# Editing a minibinder against the S1 motif domain of ribosomal protein bS1

The target is an S1 motif domain of small ribosomal subunit protein bS1 from Rhizobium meliloti: GQVVEGVVKNITDYGAFVDLGGIDGLLHVTDMAWRRVNHPSEILNIGQQVKVQIIRINQETHRISLGMK

The starting design is a 94-residue minibinder: MDYLRIAKLLRKAAKFVKKRGKKKTSKDLKRTAKKLENDPYELDISDMDTLDDAMFLINDYYQAEGKNNKILRIFHKELMPELAKTVKEVERRQ

Here is the predicted structure of the unmutated complex.
């Protein structure tokens, strides 16, 4: 549930990959807003700094599942 | 969810990443694919981690070479969205 800041690296149909300061996170499209978002580019741009919530951490790979709700 | 189709694509992805030196990821993907073929409700947190790792790896490969690599384009269009949905489904059950 921790909130951190990151920078959007690239955007796909199913979410956005975010750099959290040397650690990668994936922000799923279903976790991005209270309303339906059909594509993450509706609310995100590459290079944008975003506040995201940590949902799950893979301790072995240091990769993180993110949300924005 | 067509879990049999997802499992087939995962086995192709396992072969793909093995050729790039990711032997552990390849073995884990095959294990998860077998669960999808037998009983998708047996997927757990370790399978979520396996699928997430694969998504990060495939995204990195796709961003670097994907427009020029047919198999990476297929993974990007057909596998990655299904993996994202599968991870969220398993997460909801936890």
């Amino acid at each position: 549930g921790q909130v951190v800041e990151g920078v959007v690296k690239n955007i796909t149909d199913y979410g956005a990959f975010v750099d959290l300061g040397g650690i990668d996170g994936l922000l799923h499209v279903t976790d991005m807003a209270w309303r339906r978002v059909n594509h993450p580019s509706e609310i995100l741009n590459i290079g944008q700094q975003v506040k995201v919530q940590i949902i799950r951490i893979n301790q072995e790979t240091h990769r993180i599942s993110l949300g924005m709700k | 969810m067509d879990y049999l189709r997802i499992a087939k694509l995962l086995r192709k992805a396992a072969k793909f990443v093995k050729k790039r030196g990711k032997k552990k990821t390849s073995k884990d993907l095959k294990r998860t694919a077998k669960k999808l073929e037998n009983d998708p409700y047996e997927l757990d947190i370790s399978d979520m981690d396996t699928l997430d790792d694969a998504m990060f790896l495939i995204n990195d490969y796709y961003q670097a070479e994907g427009k020029n690599n047919k198999i990476l384009r297929i993974f990007h269009k057909e596998l990655m969205p299904e993996l994202a949905k599968t991870v969220k489904e398993v997460e909801r059950r936890q």

The site lies across the target's strands and adjoining loops. Target Tyr14, Phe17 and Leu26 offer a hydrophobic surface, with charge supplied by Arg56, Arg63, Asp24 and Asp31. Helix 3 of the binder makes most of the strand contacts, while helix 4 reaches target Tyr14, His28 and Asp31.

All structures and outcomes here are computed predictions, not measurements.

## Trial 1: aspartate 52 to glutamate

Relative to the starting design, this edit strengthens the predicted association. Both residues form a salt bridge from helix 3 to target Arg56, so glutamate's extra methylene probably places the same charge more comfortably. Binder His76 loses its packing against target Thr12, but the variant becomes the working design.

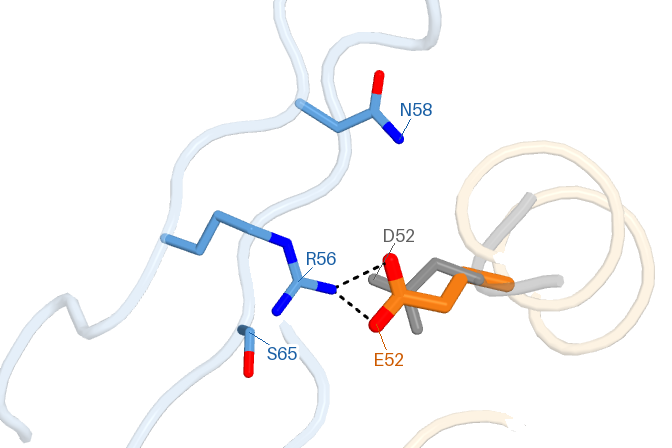
Aspartate 52 to glutamate, with the old side chain in gray, the new in orange, and target Arg56, Asn58 and Ser65 in blue. Throughout, dashed lines are the polar contacts of just the one model drawn; the description keeps to bonds found in a majority of the models.

## Trial 2: glutamine 63 to histidine

The variant's predicted affinity is about the same. Either side chain rests against target Asn10, and the ring seems to offer nothing over the amide. The working design keeps Gln63.

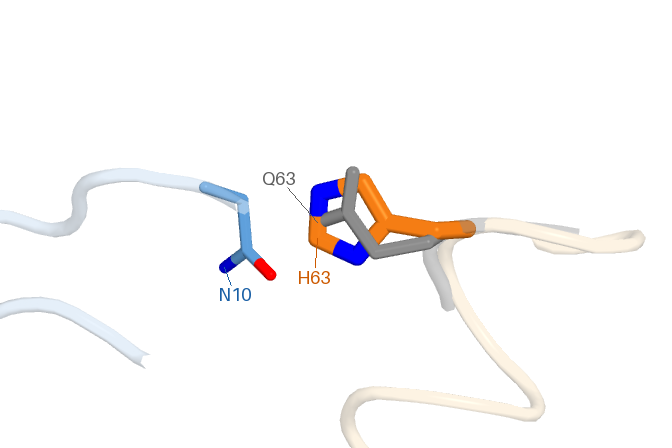
Glutamine 63 to histidine beside target Asn10.

## Trial 3: phenylalanine 56 to serine

Following this edit, the modelled complex shows impaired binding. Binder Phe56 spreads from helix 3 across target Phe17, Asp24, Gly25, Leu26 and Arg63, whereas serine reaches only the arginine. The lost hydrophobic cover likely outweighs new polar contacts elsewhere, including a salt bridge from binder Lys24 to target Glu60. Phenylalanine stays.

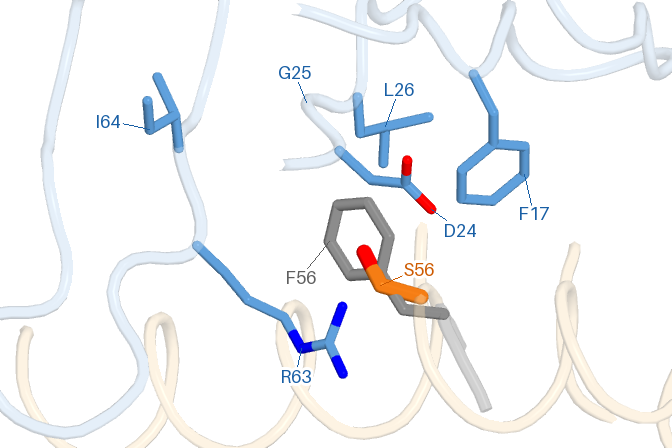
Phenylalanine 56 to serine among target Phe17, Asp24, Gly25, Leu26 and Arg63.

## Trial 4: phenylalanine 56 to tryptophan

The predicted effect on binding is unfavorable. Tryptophan keeps most of the old contacts, but gives up target Leu26 and touches target Lys9. With both a smaller and a larger residue doing worse, this patch appears to select for phenylalanine's shape. The edit is dropped.

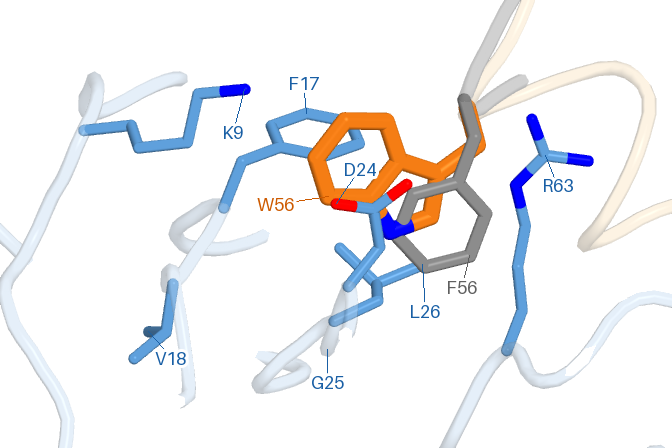
Phenylalanine 56 to tryptophan among target Lys9, Phe17, Asp24, Leu26 and Arg63.

## Trial 5: aspartate 53 to glutamate

In this variant, predicted recognition of the target is better. The residue keeps its contact with target Thr61 and its salt bridge to target Arg63, and now also packs against that arginine. The longer chain plausibly adds contact surface without sacrificing charge. Binder Lys24, on helix 2, also pairs with target Glu60. The edit is carried forward.

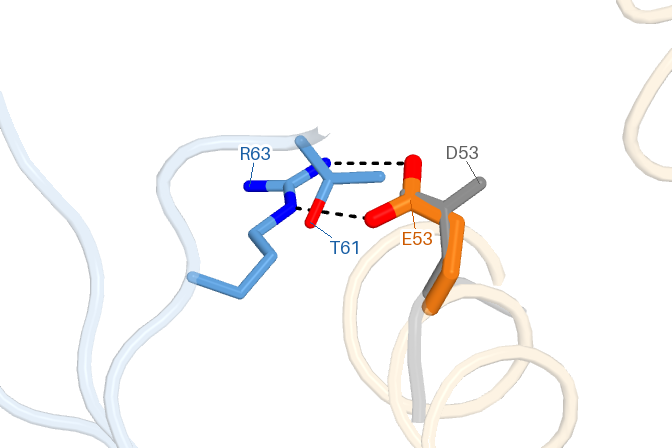
Aspartate 53 to glutamate beside target Thr61 and Arg63.

## Trial 6: serine 46 to glutamate, aspartate 60 to glutamate, histidine 76 to serine

Together, these edits strengthen the predicted association over the working design. Binder residue 60 switches its salt bridge from target Lys9 to target Arg63, while staying near the like charge of target Asp24. Binder residue 46 has no lasting contact before or after, and residue 76 gives up only a glancing touch on target Thr12.

Elsewhere, binder Glu52 gains a hydrogen bond to target His28, and binder Val87 settles against the same ring. The new salt bridge is a tempting explanation, but no edit is tested alone. All three are kept.

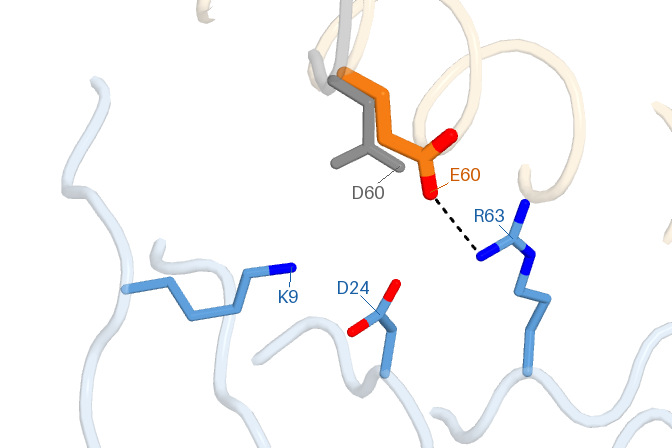
Aspartate 60 to glutamate with target Lys9, Asp24 and Arg63.

## Trial 7: alanine 84 to aspartate

The variant's computed affinity decreases. Aspartate still touches target Tyr14 and adds a hydrogen bond to target His28, but binder Pro81 and Val87 lose their respective contacts with those rings. A larger, charged group seems to unsettle the packing of helix 4 by more than a hydrogen bond repays. Alanine stays.

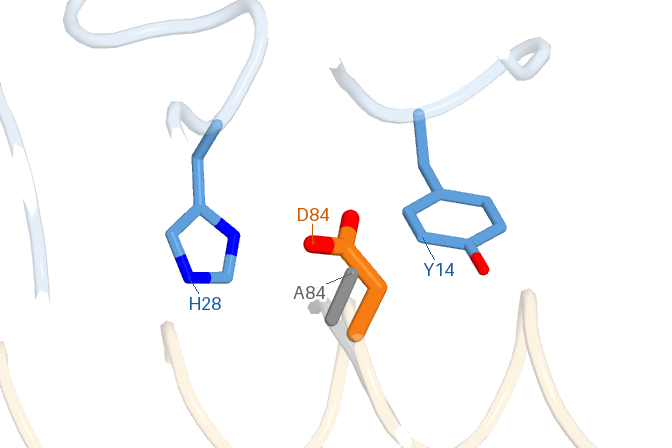
Alanine 84 to aspartate with target Tyr14 and His28.

## Trial 8: lysine 24 to alanine, glutamate 53 to tyrosine, lysine 88 to arginine

After these edits, predicted binding is severely impaired. Binder Ala24 cannot pair with target Glu60, and binder Tyr53 lies against target Thr61 and Arg63 without the salt bridge. Binder Arg88 preserves lysine's contacts with target His28 and Asp31. The lost charge pairs are the likely cause, though the blame cannot be divided. None of the edits is kept.

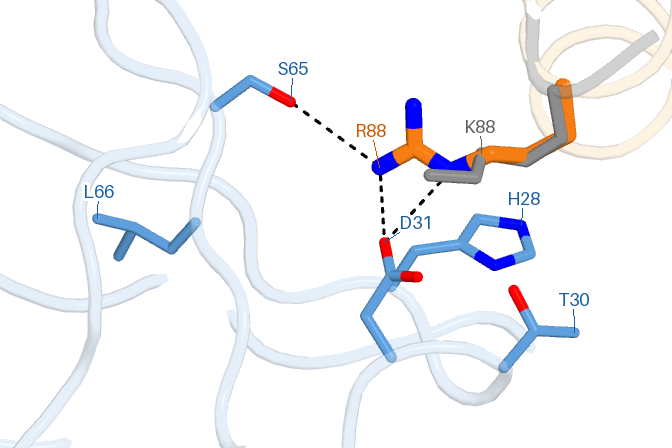
Lysine 88 to arginine near target His28, Thr30 and Asp31.

## Trial 9: leucine 29 to alanine, methionine 80 to alanine

The pair's computed effect on binding is favorable. Binder residue 29, on helix 2, makes no consistent target contact in either form, and residue 80, on helix 4, touches target Tyr14 in both. The contacts do not explain the gain or show which edit supplies it. Both join the working design.

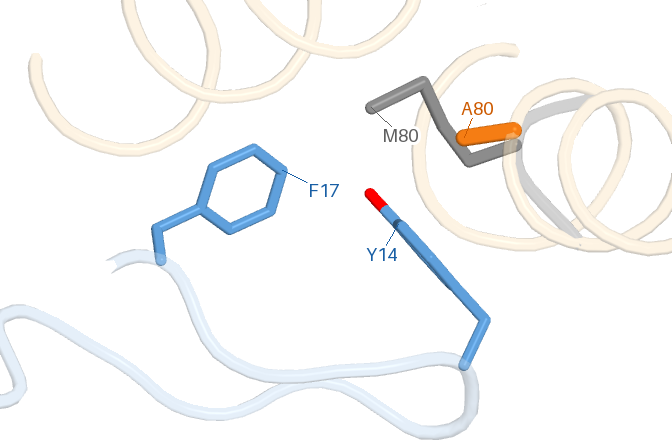
Methionine 80 to alanine near target Tyr14 and Phe17.

## Trial 10: leucine 57 to asparagine

Predicted recognition is essentially unchanged. Both side chains only graze target Arg63, which may be why exchanging a hydrocarbon for an amide matters so little. Binder Lys22 comes near that same positive charge with no evident net cost. The working design keeps Leu57.

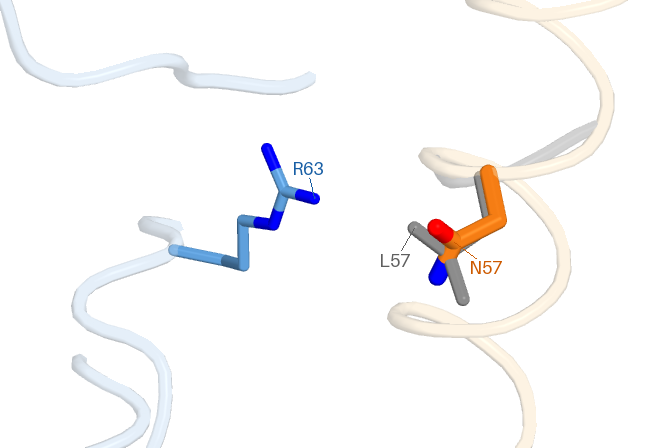
Leucine 57 to asparagine beside target Arg63.

## Trial 11: glutamate 53 to asparagine

Compared with the working design, this edit weakens the modelled association. Asparagine still touches target Thr61, but a hydrogen bond replaces both the salt bridge and the packing with target Arg63. Binder Lys24 and Val87 also lose their target contacts, although binder Asp49 gains a hydrogen bond to target Asn58. Read alongside trial 5, this suggests that both length and charge count here. Glutamate stays.

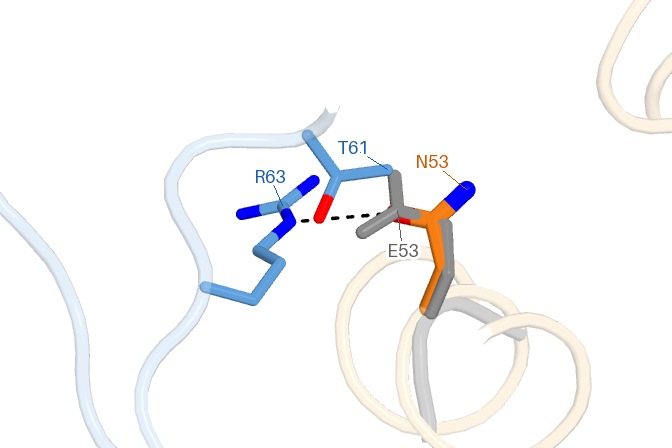
Glutamate 53 to asparagine beside target Thr61 and Arg63.

## Trial 12: asparagine 59 to phenylalanine

The variant's predicted affinity falls sharply. Binder Asn59 hydrogen-bonds to target Asn10 while resting on target Phe17. Phenylalanine cannot make that bond and may be too bulky, but the variant has no reliable modelled placement in which to check this. The edit is dropped.

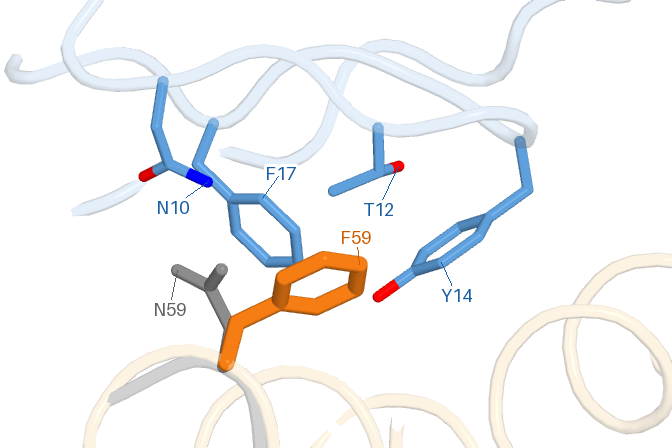
Asparagine 59 to phenylalanine, overlaid on the earlier design's pose, with target Asn10, Thr12, Tyr14 and Phe17.

## Trial 13: glutamate 53 to serine, phenylalanine 56 to asparagine, proline 81 to isoleucine

With these edits, computed binding is greatly impaired, and the binder's position is too uncertain to assign new contacts. The old residues supply, respectively, a salt bridge to target Arg63, aromatic cover over target Phe17 and Leu26, and packing against target Tyr14. Earlier single edits make binder positions 53 and 56 the natural suspects, while the part played by position 81 is unknown. The working design stands.

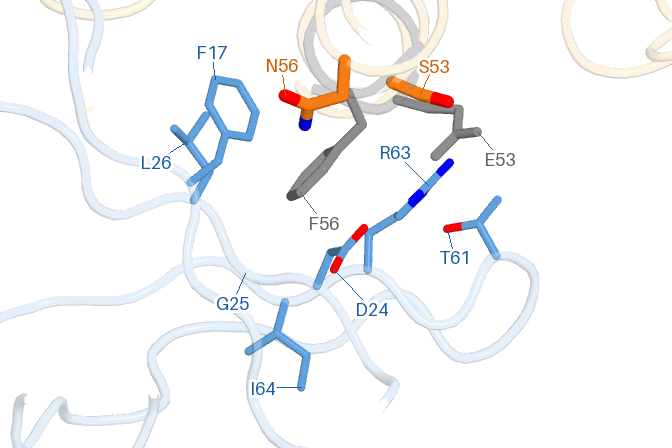
Phenylalanine 56 to asparagine and glutamate 53 to serine, overlaid on the earlier design's pose, with target Phe17, Leu26, Thr61 and Arg63.

## Trial 14: glutamate 52 to histidine, glutamate 60 to histidine, alanine 80 to isoleucine

The predicted effect is strongly unfavorable, and no dependable arrangement of the complex emerges. In the working design, Glu52 and Glu60 pair with target Arg56 and Arg63, a job that mostly neutral histidines would do poorly. Branched isoleucine might also fit less well than alanine against target Tyr14. These possibilities cannot be separated, and all three edits are dropped.

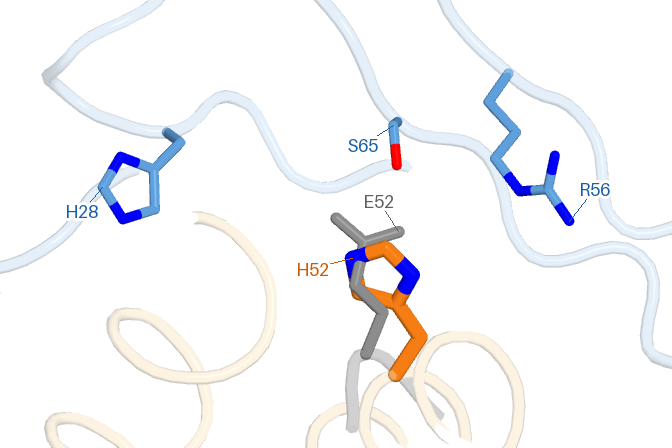
Glutamate 52 to histidine with target His28, Arg56 and Ser65.

## Trial 15: glutamate 52 to aspartate

With this reversion, predicted recognition is far poorer. Binder Glu52 bridges to target Arg56 and hydrogen-bonds to target His28 and Ser65. Of those partners aspartate keeps only the histidine, turning instead to hydrogen bonds with target Tyr14 and packing against target Leu26.

Other contacts shift too: binder Met55 leaves target Leu26, binder Pro81 moves from target Tyr14 to Asp13, and binder Lys88 leaves target His28. Glutamate's reach seems to help hold the interface in register, consistent with trial 1. It stays.

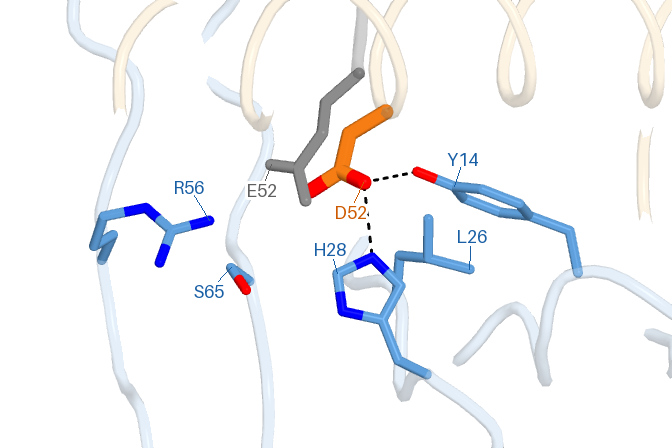
Glutamate 52 to aspartate with target Tyr14, Leu26, His28, Arg56 and Ser65.

## Trial 16: leucine 57 to threonine

This edit does not appreciably alter the predicted association. Like leucine and asparagine, threonine only brushes target Arg63, which again points to a tolerant position at the rim. Leucine is retained.

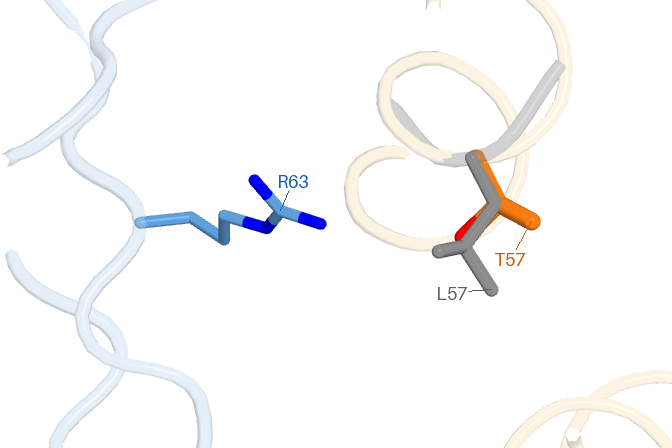
Leucine 57 to threonine beside target Arg63.

## The final design and what the target wants

The best design overall is the working design from trial 9: MDYLRIAKLLRKAAKFVKKRGKKKTSKDAKRTAKKLENDPYELDIEDMDTLEEAMFLINEYYQAEGKNNKILRIFSKELAPELAKTVKEVERRQ

It differs from the start by Ala29, Glu46, Glu52, Glu53, Glu60, Ser76 and Ala80. Its predicted binding is far better, and its interface is modelled with confidence.

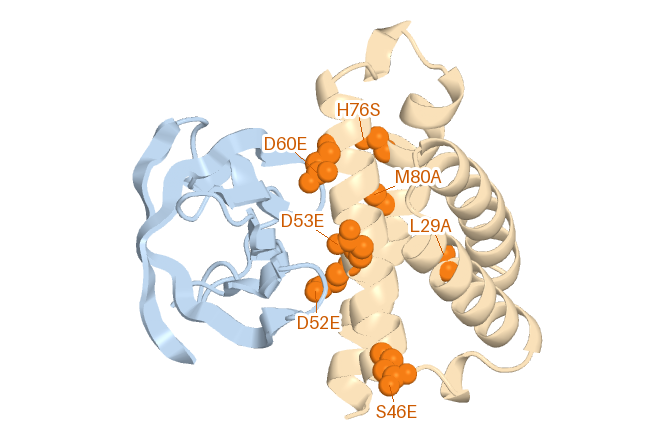
The final complex, with the target in pale blue, the binder in pale orange and the side chains that differ from the start as orange spheres.

The predictions favor a helix 3 that combines a fitted aromatic with long acidic side chains. Binder Phe56 covers target Phe17 and Leu26, binder Glu52 reaches target Arg56, His28 and Ser65, and binder Glu53 pairs with target Arg63. Binder Glu60 joins that last pairing, though its own contribution is untested. At binder position 59, they favor a small amide that can hydrogen-bond to target Asn10.

On helix 4, they favor alanine over aspartate at position 84, against target Tyr14. Alanine also suffices at position 80, while binder Val87 and Lys88 supply contacts around target His28 and Asp31. Binder positions 57 and 63 tolerate the substitutions tried.

The predictions argue against shortening or neutralizing the binder's glutamates at 52 and 53, replacing its Phe56 with something much smaller or larger, putting a bulky aromatic at 59, or placing an acid at 84.